The target is 7-cyano-7-deazaguanine reductase from Vulcanisaeta, and the binder is a 124-residue nanobody. The site spans a helix, a strand and nearby loops, including the end of the target chain.

Target sequence: MIKSIVAKPVDRVELETGFTAICPIDGSVDNYSLRIMYRPRCSSDECTYVELSSLREFLDSFRNKAVYHEDVLNEIMNEIIEAANPSELTIILISEYKGIKYVIERKLNMPDY

Starting nanobody: EVQLVESGGGVVQPGRSLRLSCAASGFTISDSYMHWVRQAPGKGLEWIGNIRRRGLTQYNPSLKSLVTISRDDSTNTLYLQMNSLRAEDTAIYYCARFDVNPPAPDSPFDQLSWGKGTLVTVSS

Structure prediction before any mutation:
Amino acid sequence: MIKSIVAKPVDRVELETGFTAICPIDGSVDNYSLRIMYRPRCSSDECTYVELSSLREFLDSFRNKAVYHEDVLNEIMNEIIEAANPSELTIILISEYKGIKYVIERKLNMPDY
Amino acid sequence: EVQLVESGGGVVQPGRSLRLSCAASGFTISDSYMHWVRQAPGKGLEWIGNIRRRGLTQYNPSLKSLVTISRDDSTNTLYLQMNSLRAEDTAIYYCARFDVNPPAPDSPFDQLSWGKGTLVTVSS
């Protein structure tokens, strides 16, 4: 599961990474590019952030897992909400399947003070 | 159909405590992101805090020492405990479910499904 850390404020965090999974249709390897952009949830001089080592481990857990593009995007979104409860969150997932480039996105504003 | 019904509001004296309840139906609260929000007369919406699916809570820093959010999964009920109430805590208190399925919102409050609210009046 994705963990969090507490650190000094920044206005916005952007993470770019990749991971693999298995196509449920034909068993081929799906190579995903992932962009996570969030506004951290903060108190006066501390904010909660996604802990990167646990994010890496979570994304790597999809290796050899058969998942649809839309389902993996939503799994990642829910784990980030659980870990960091960001005030704004945008997740973009990019893959290519049989020559078709597939770009999907979730965008959220979460209640804060 | 999703329904949220708040109760426990009323008139209280400053310095007293009050526990609000929110009975939820049409969904399981432990599978959702549940929030408390309030609106004082003539003011905008103020987020109080949330409880996430695994039970972690987070609070508005200005209210953190005064409030506790909890839930009872067996009765599908969300609670807000408020302590050391002040006149400035007079507001309509709303229970809300964060709905991740609607289109991208203009405001963080647009992604909430709301109850009707319960009025708390702190009379000095």

Every structure and verdict here comes from computation, with no affinity measured. Numbering runs sequentially along each chain, without an antibody scheme. Each variant is built on, and compared with, the best design so far: the incumbent.

Q: In the binder's CDR2, the Arg53 backbone hydrogen-bonds to target Glu82. If we make R53G, do we lose affinity?

A: Yes, predicted affinity falls, and no reliable pose emerges. Glycine could offer the same backbone bond, but may leave the loop too flexible.

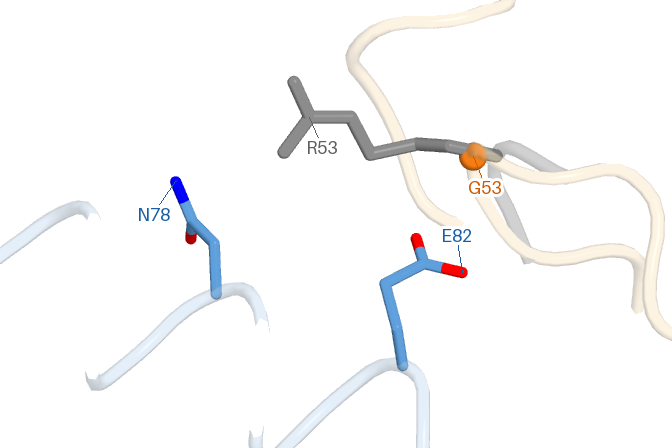
R53G near target Asn78 and Glu82, with the old side chain gray, the new orange and the target blue. Throughout, dashed lines are the polar contacts of just the one model drawn; a bond that most other predictions lack is treated as absent in the text.

Q: Binder Arg52 rests against target Glu82 and Asn85 and hydrogen-bonds to the Glu82 backbone. Claim: R52L and the incumbent bind about equally. True or false?

A: False; the variant is predicted to bind better and becomes the incumbent. Leu52 gives up the hydrogen bond but keeps both neighbors and adds target Ile81, whose nonpolar side chain probably suits leucine.

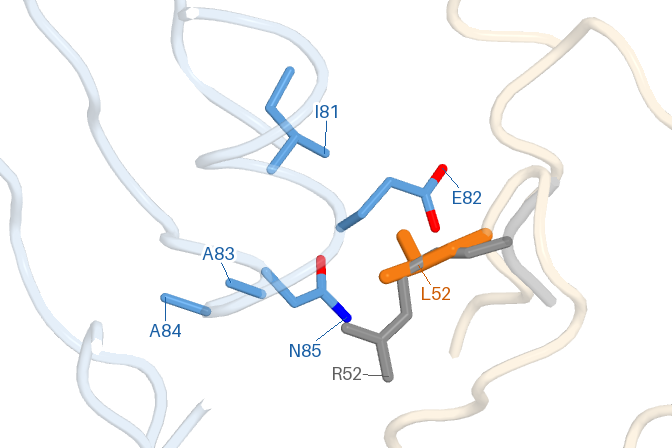
R52L beside target Ile81, Glu82 and Asn85.

Q: Binder Arg54 forms a salt bridge with target Glu79 and meets Glu82 through packing and a backbone hydrogen bond. Does R54D weaken binding?

A: Yes, the prediction is far worse, with no dependable pose. Putting a negative charge beside two glutamates likely turns attraction into repulsion.

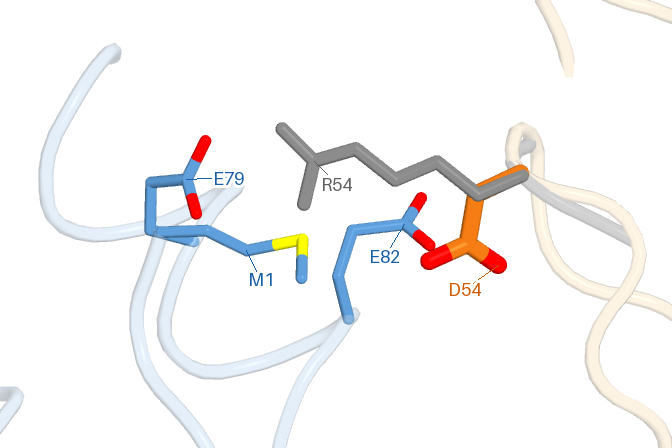
R54D laid onto the earlier pose, with target Met1, Glu79 and Glu82.

Q: Pro105, in the binder's CDR3, has no lasting target contact. So if I introduce P105G, does binding go down?

A: No, predicted binding rises sharply, and P105G joins R52L in the incumbent. The Gly105 backbone hydrogen-bonds to target Asn109. Removing proline's ring frees an amide and relaxes the backbone, which may let the loop reach the strand.

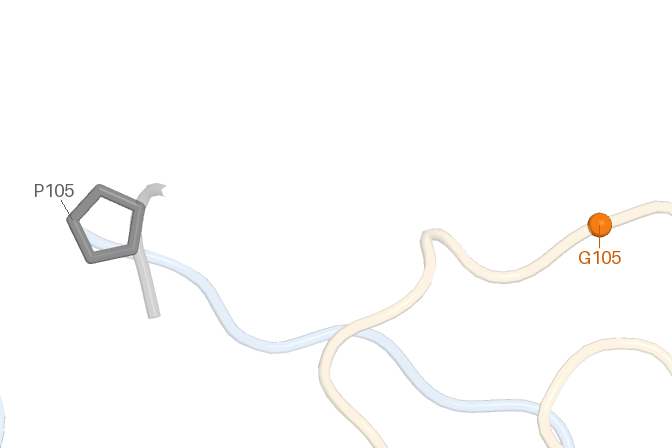
P105G with the old binder laid onto the new pose; no target residue is near enough to draw.

Q: Binder Pro108 lies against target Pro111, and binder Gln111 hydrogen-bonds to the backbone of target Asn109. If we make P108D/Q111F, do we lose affinity?

A: Yes, computed affinity falls steeply. Neither new residue holds a contact, and the pose shifts. Phenylalanine cannot replace glutamine's side-chain hydrogen bond, though either mutation could contribute.

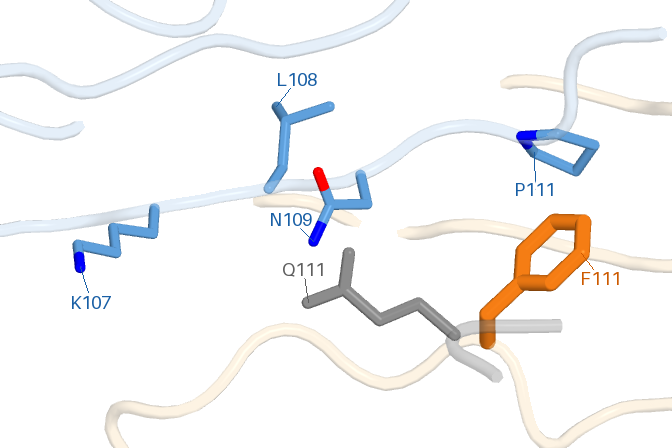
Q111F with target Lys107, Leu108, Asn109 and Pro111.

Q: Binder Ala104 nestles against target Lys107 and Leu108. Claim: A104E and the incumbent bind about equally. True or false?

A: False; modelled binding is far worse. Glu104 finds no steady partner despite the lysine, and binder Val100 loses packing against the strand. The spot may only accommodate something small.

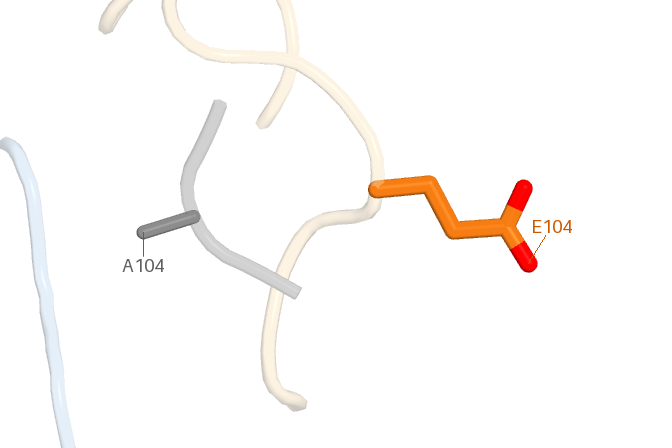
A104E with the old binder laid onto the new pose; no target residue lies within drawing range.

Q: Binder Arg54 touches target Met1, Glu79 and Glu82, while binder Gln58 leans on target Arg41. Does R54L/Q58D weaken binding?

A: Yes, severely in the prediction, which gives no trustworthy pose. Leucine cannot keep the salt bridge to Glu79, a plausible cost, but the two mutations are not separated here.

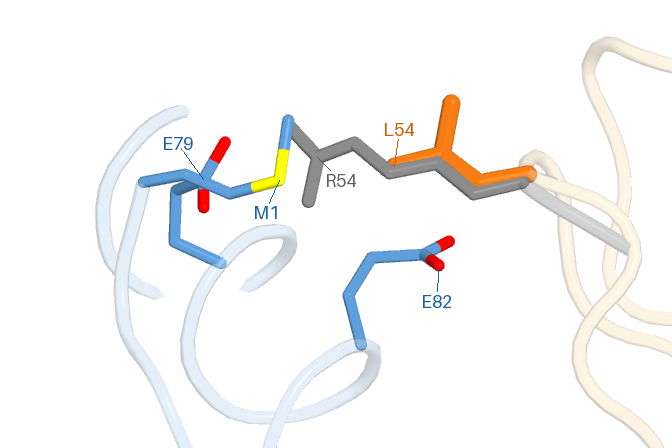
R54L laid onto the earlier pose, near target Met1, Glu79 and Glu82.

Q: His35, in the binder's CDR1, contacts target Pro111. So if I introduce H35G, does binding go down?

A: Yes, predicted binding drops a long way, and the binder's placement becomes uncertain. Deleting the ring may leave a cavity or unsettle the nanobody's own strand.

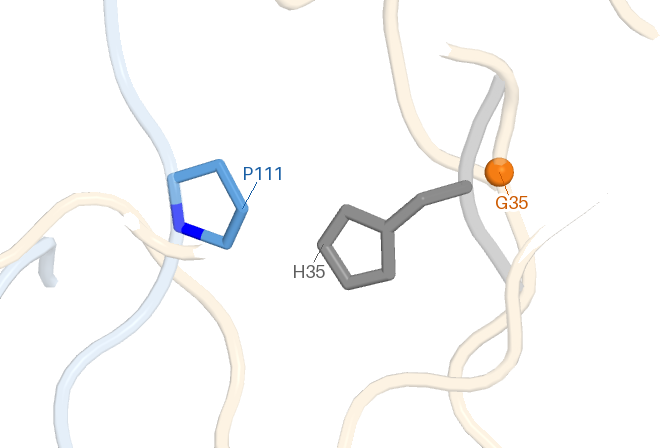
H35G laid onto the earlier pose, beside target Pro111.

Q: Binder Asn50, in CDR2, hydrogen-bonds to target Asn85. If we make N50R, do we lose affinity?

A: Yes, a large loss is predicted, without a convincing pose. Arginine is probably too long for this close polar pairing.

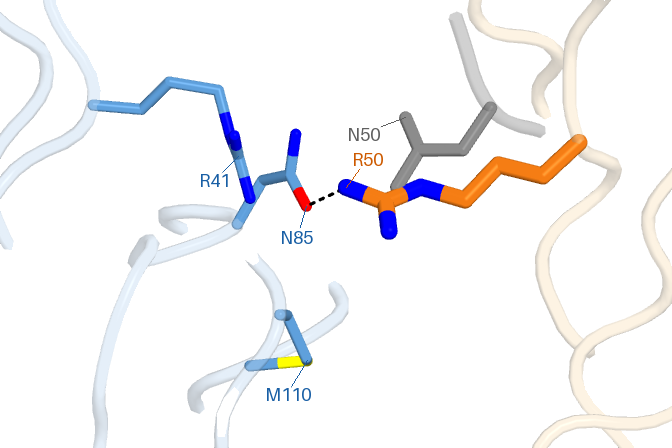
N50R among target Arg41, Asn85 and Met110.

Q: Binder Asn50 bonds to target Asn85, and the binder's Arg53 backbone to target Glu82. Claim: N50Q/R53N and the incumbent bind about equally. True or false?

A: False; the variant is expected to bind far worse, and its pose is unresolved. Even one extra methylene at position 50 might spoil the hydrogen bond, although R53N could share the blame.

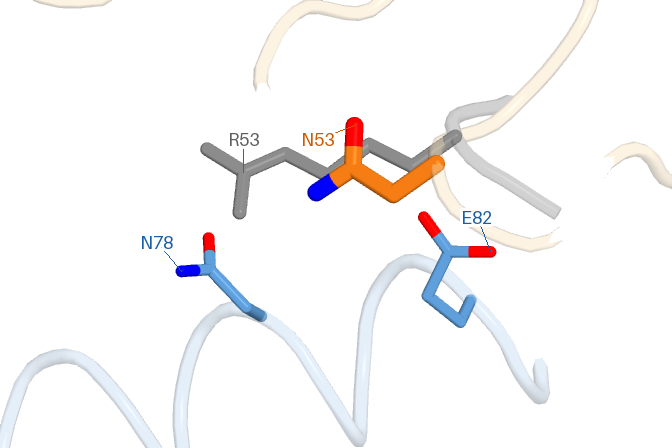
R53N near target Asn78 and Glu82.

Q: Binder Arg53's only steady contact is that backbone bond to target Glu82. Does R53L weaken binding?

A: Yes, computed binding is much weaker. Leu53 keeps the bond and even packs against Glu82, so the contacts don't explain the loss. Arginine's charge may help at a distance beside this acidic helix.

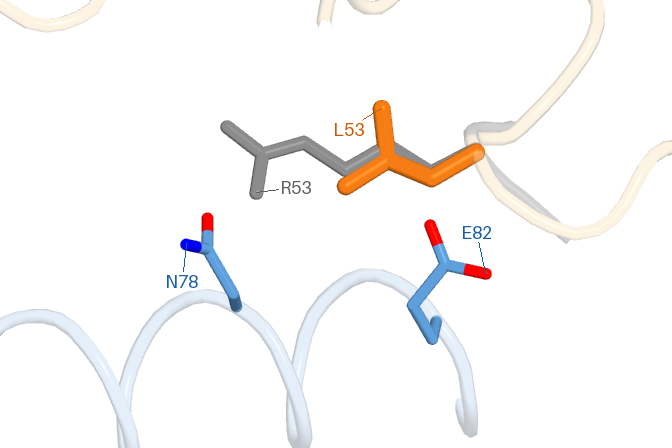
R53L alongside target Asn78 and Glu82.

Q: Binder Pro108 sits against target Pro111. So if I introduce P108K, does binding go down?

A: Yes, predicted binding drops. Yet Lys108 still touches Pro111, forms a salt bridge with target Asp112 and hydrogen-bonds to the backbones of Asp112 and Tyr113. Binder Phe109 does lose its contact with Pro111, but the contacts offer no clear explanation.

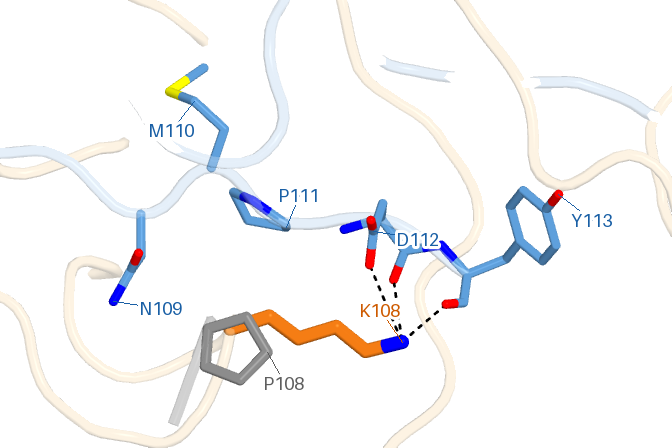
P108K with the target's tail, Asn109 through Tyr113.

Q: Binder Gln58 contacts target Arg41, and binder Pro108 contacts target Pro111. If we make Q58A/P108D, do we lose affinity?

A: No, predicted affinity is about the same, and the incumbent stays. Both contacts survive, although Asp108 sits near the like charge of target Asp112. A new hydrogen bond from binder Lys64 to target Ser43 might offset that.

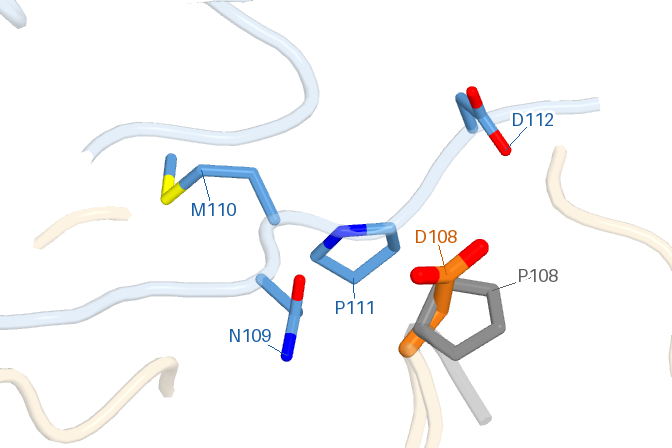
P108D near target Asn109, Met110, Pro111 and Asp112.

Q: Binder Val100, in CDR3, fits against target Met77, Arg106 and Leu108. Claim: V100L and the incumbent bind about equally. True or false?

A: False; the variant is predicted to bind worse. Leu100 touches Met77 and Leu108 and makes a backbone bond to Arg106, but binder Gly105 loses its bond to target Asn109. The extra bulk may nudge the loop out of place.

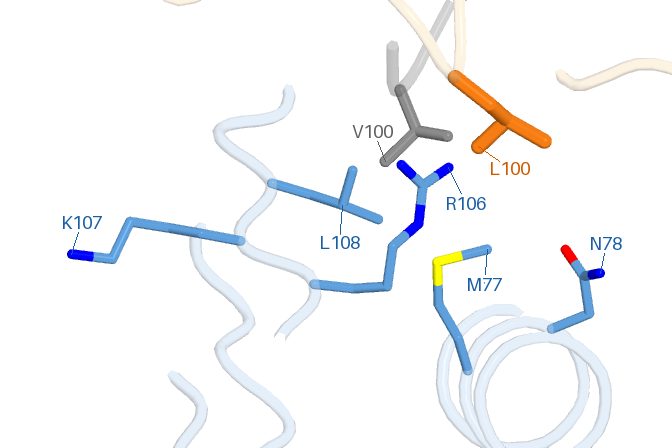
V100L among target Met77, Arg106 and Leu108.

Q: Binder Ser107 only grazes target Asn109, whose backbone hydrogen-bonds to binder Gln111. Does S107H/Q111W weaken binding?

A: Yes, modelled binding weakens. His107 makes no lasting contact, while Trp111 lies across target Lys107, Leu108 and Asn109 without the hydrogen bond. Packing may be a poor substitute for that bond, though neither mutation is tested alone.

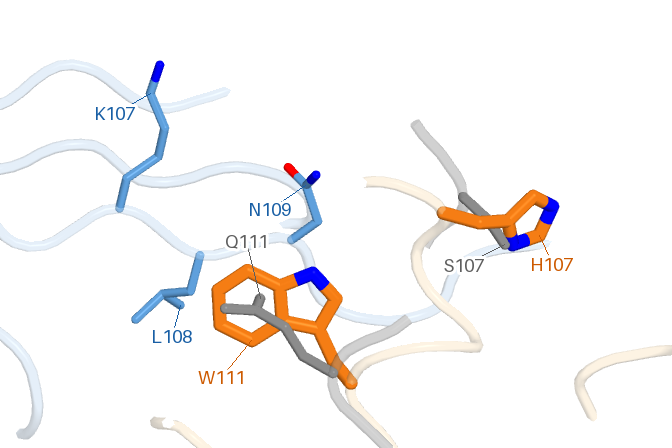
S107H/Q111W beside target Lys107, Leu108 and Asn109.

Q: In CDR2, binder Leu56 just brushes target Glu82, and binder Gln58 rests on target Arg41. So if I introduce L56N/Q58A, does binding go down?

A: No, predicted binding goes up greatly, making this the incumbent. Asn56 still only skims Glu82, and Ala58 lightly touches target Arg41 and Asn85, so the contacts don't account for the gain. A more polar, less bulky rim may help, but neither mutation can take sole credit.

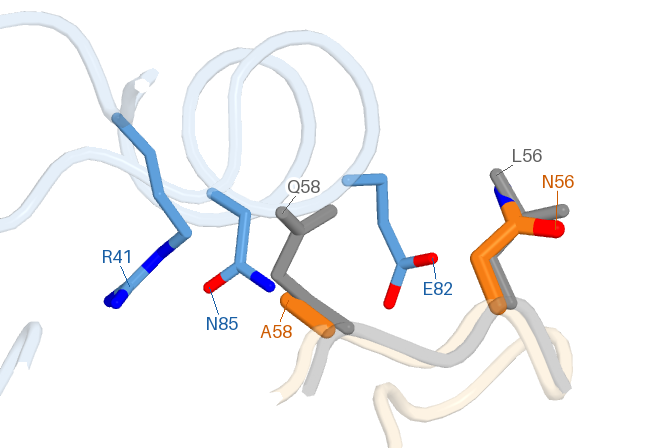
L56N/Q58A with target Arg41, Glu82 and Asn85.

The best design overall is R52L/L56N/Q58A/P105G. It has a confidently modelled interface and is predicted to bind far better than the start.

Final nanobody: EVQLVESGGGVVQPGRSLRLSCAASGFTISDSYMHWVRQAPGKGLEWIGNILRRGNTAYNPSLKSLVTISRDDSTNTLYLQMNSLRAEDTAIYYCARFDVNPPAGDSPFDQLSWGKGTLVTVSS

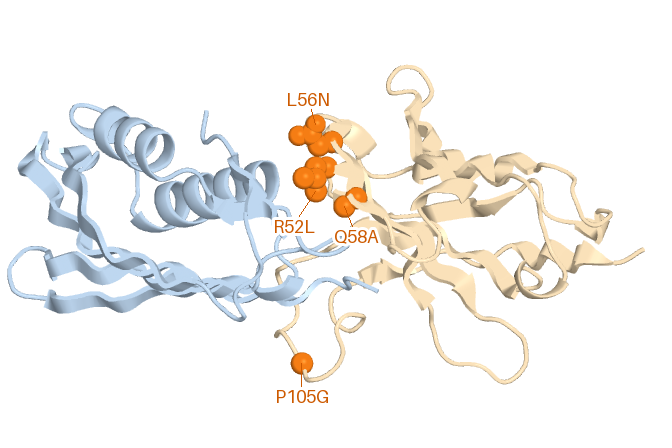
The final complex, with the target pale blue, the binder pale orange and side chains that differ from the start as orange spheres.

Along the target's acidic helix, the predictions favor a binder with nonpolar Leu52 against target Ile81 and arginines at 53 and 54, the latter paired with target Glu79. Binder Tyr33 and the short, polar Asn50 supply hydrogen bonds to target Asn78 and Asn85, respectively. At the binder's rim, Asn56 and Ala58 are favored as a pair.

Along the target's strand, they favor compact CDR3 residues (Val100, Ala104 and Gly105), plus Gln111 to hydrogen-bond with the target backbone. The binder's His35, Trp47, Phe98 and Pro108 lay their rings against the strand's end and the tail.

The changes to avoid in the binder, by these predictions, are an acid at 54 or 104, a longer side chain at 50 or 100, glycine at 35, lysine at 108 and loss of arginine at 53. Aromatics at 111 also look unpromising, though they appear only alongside other mutations.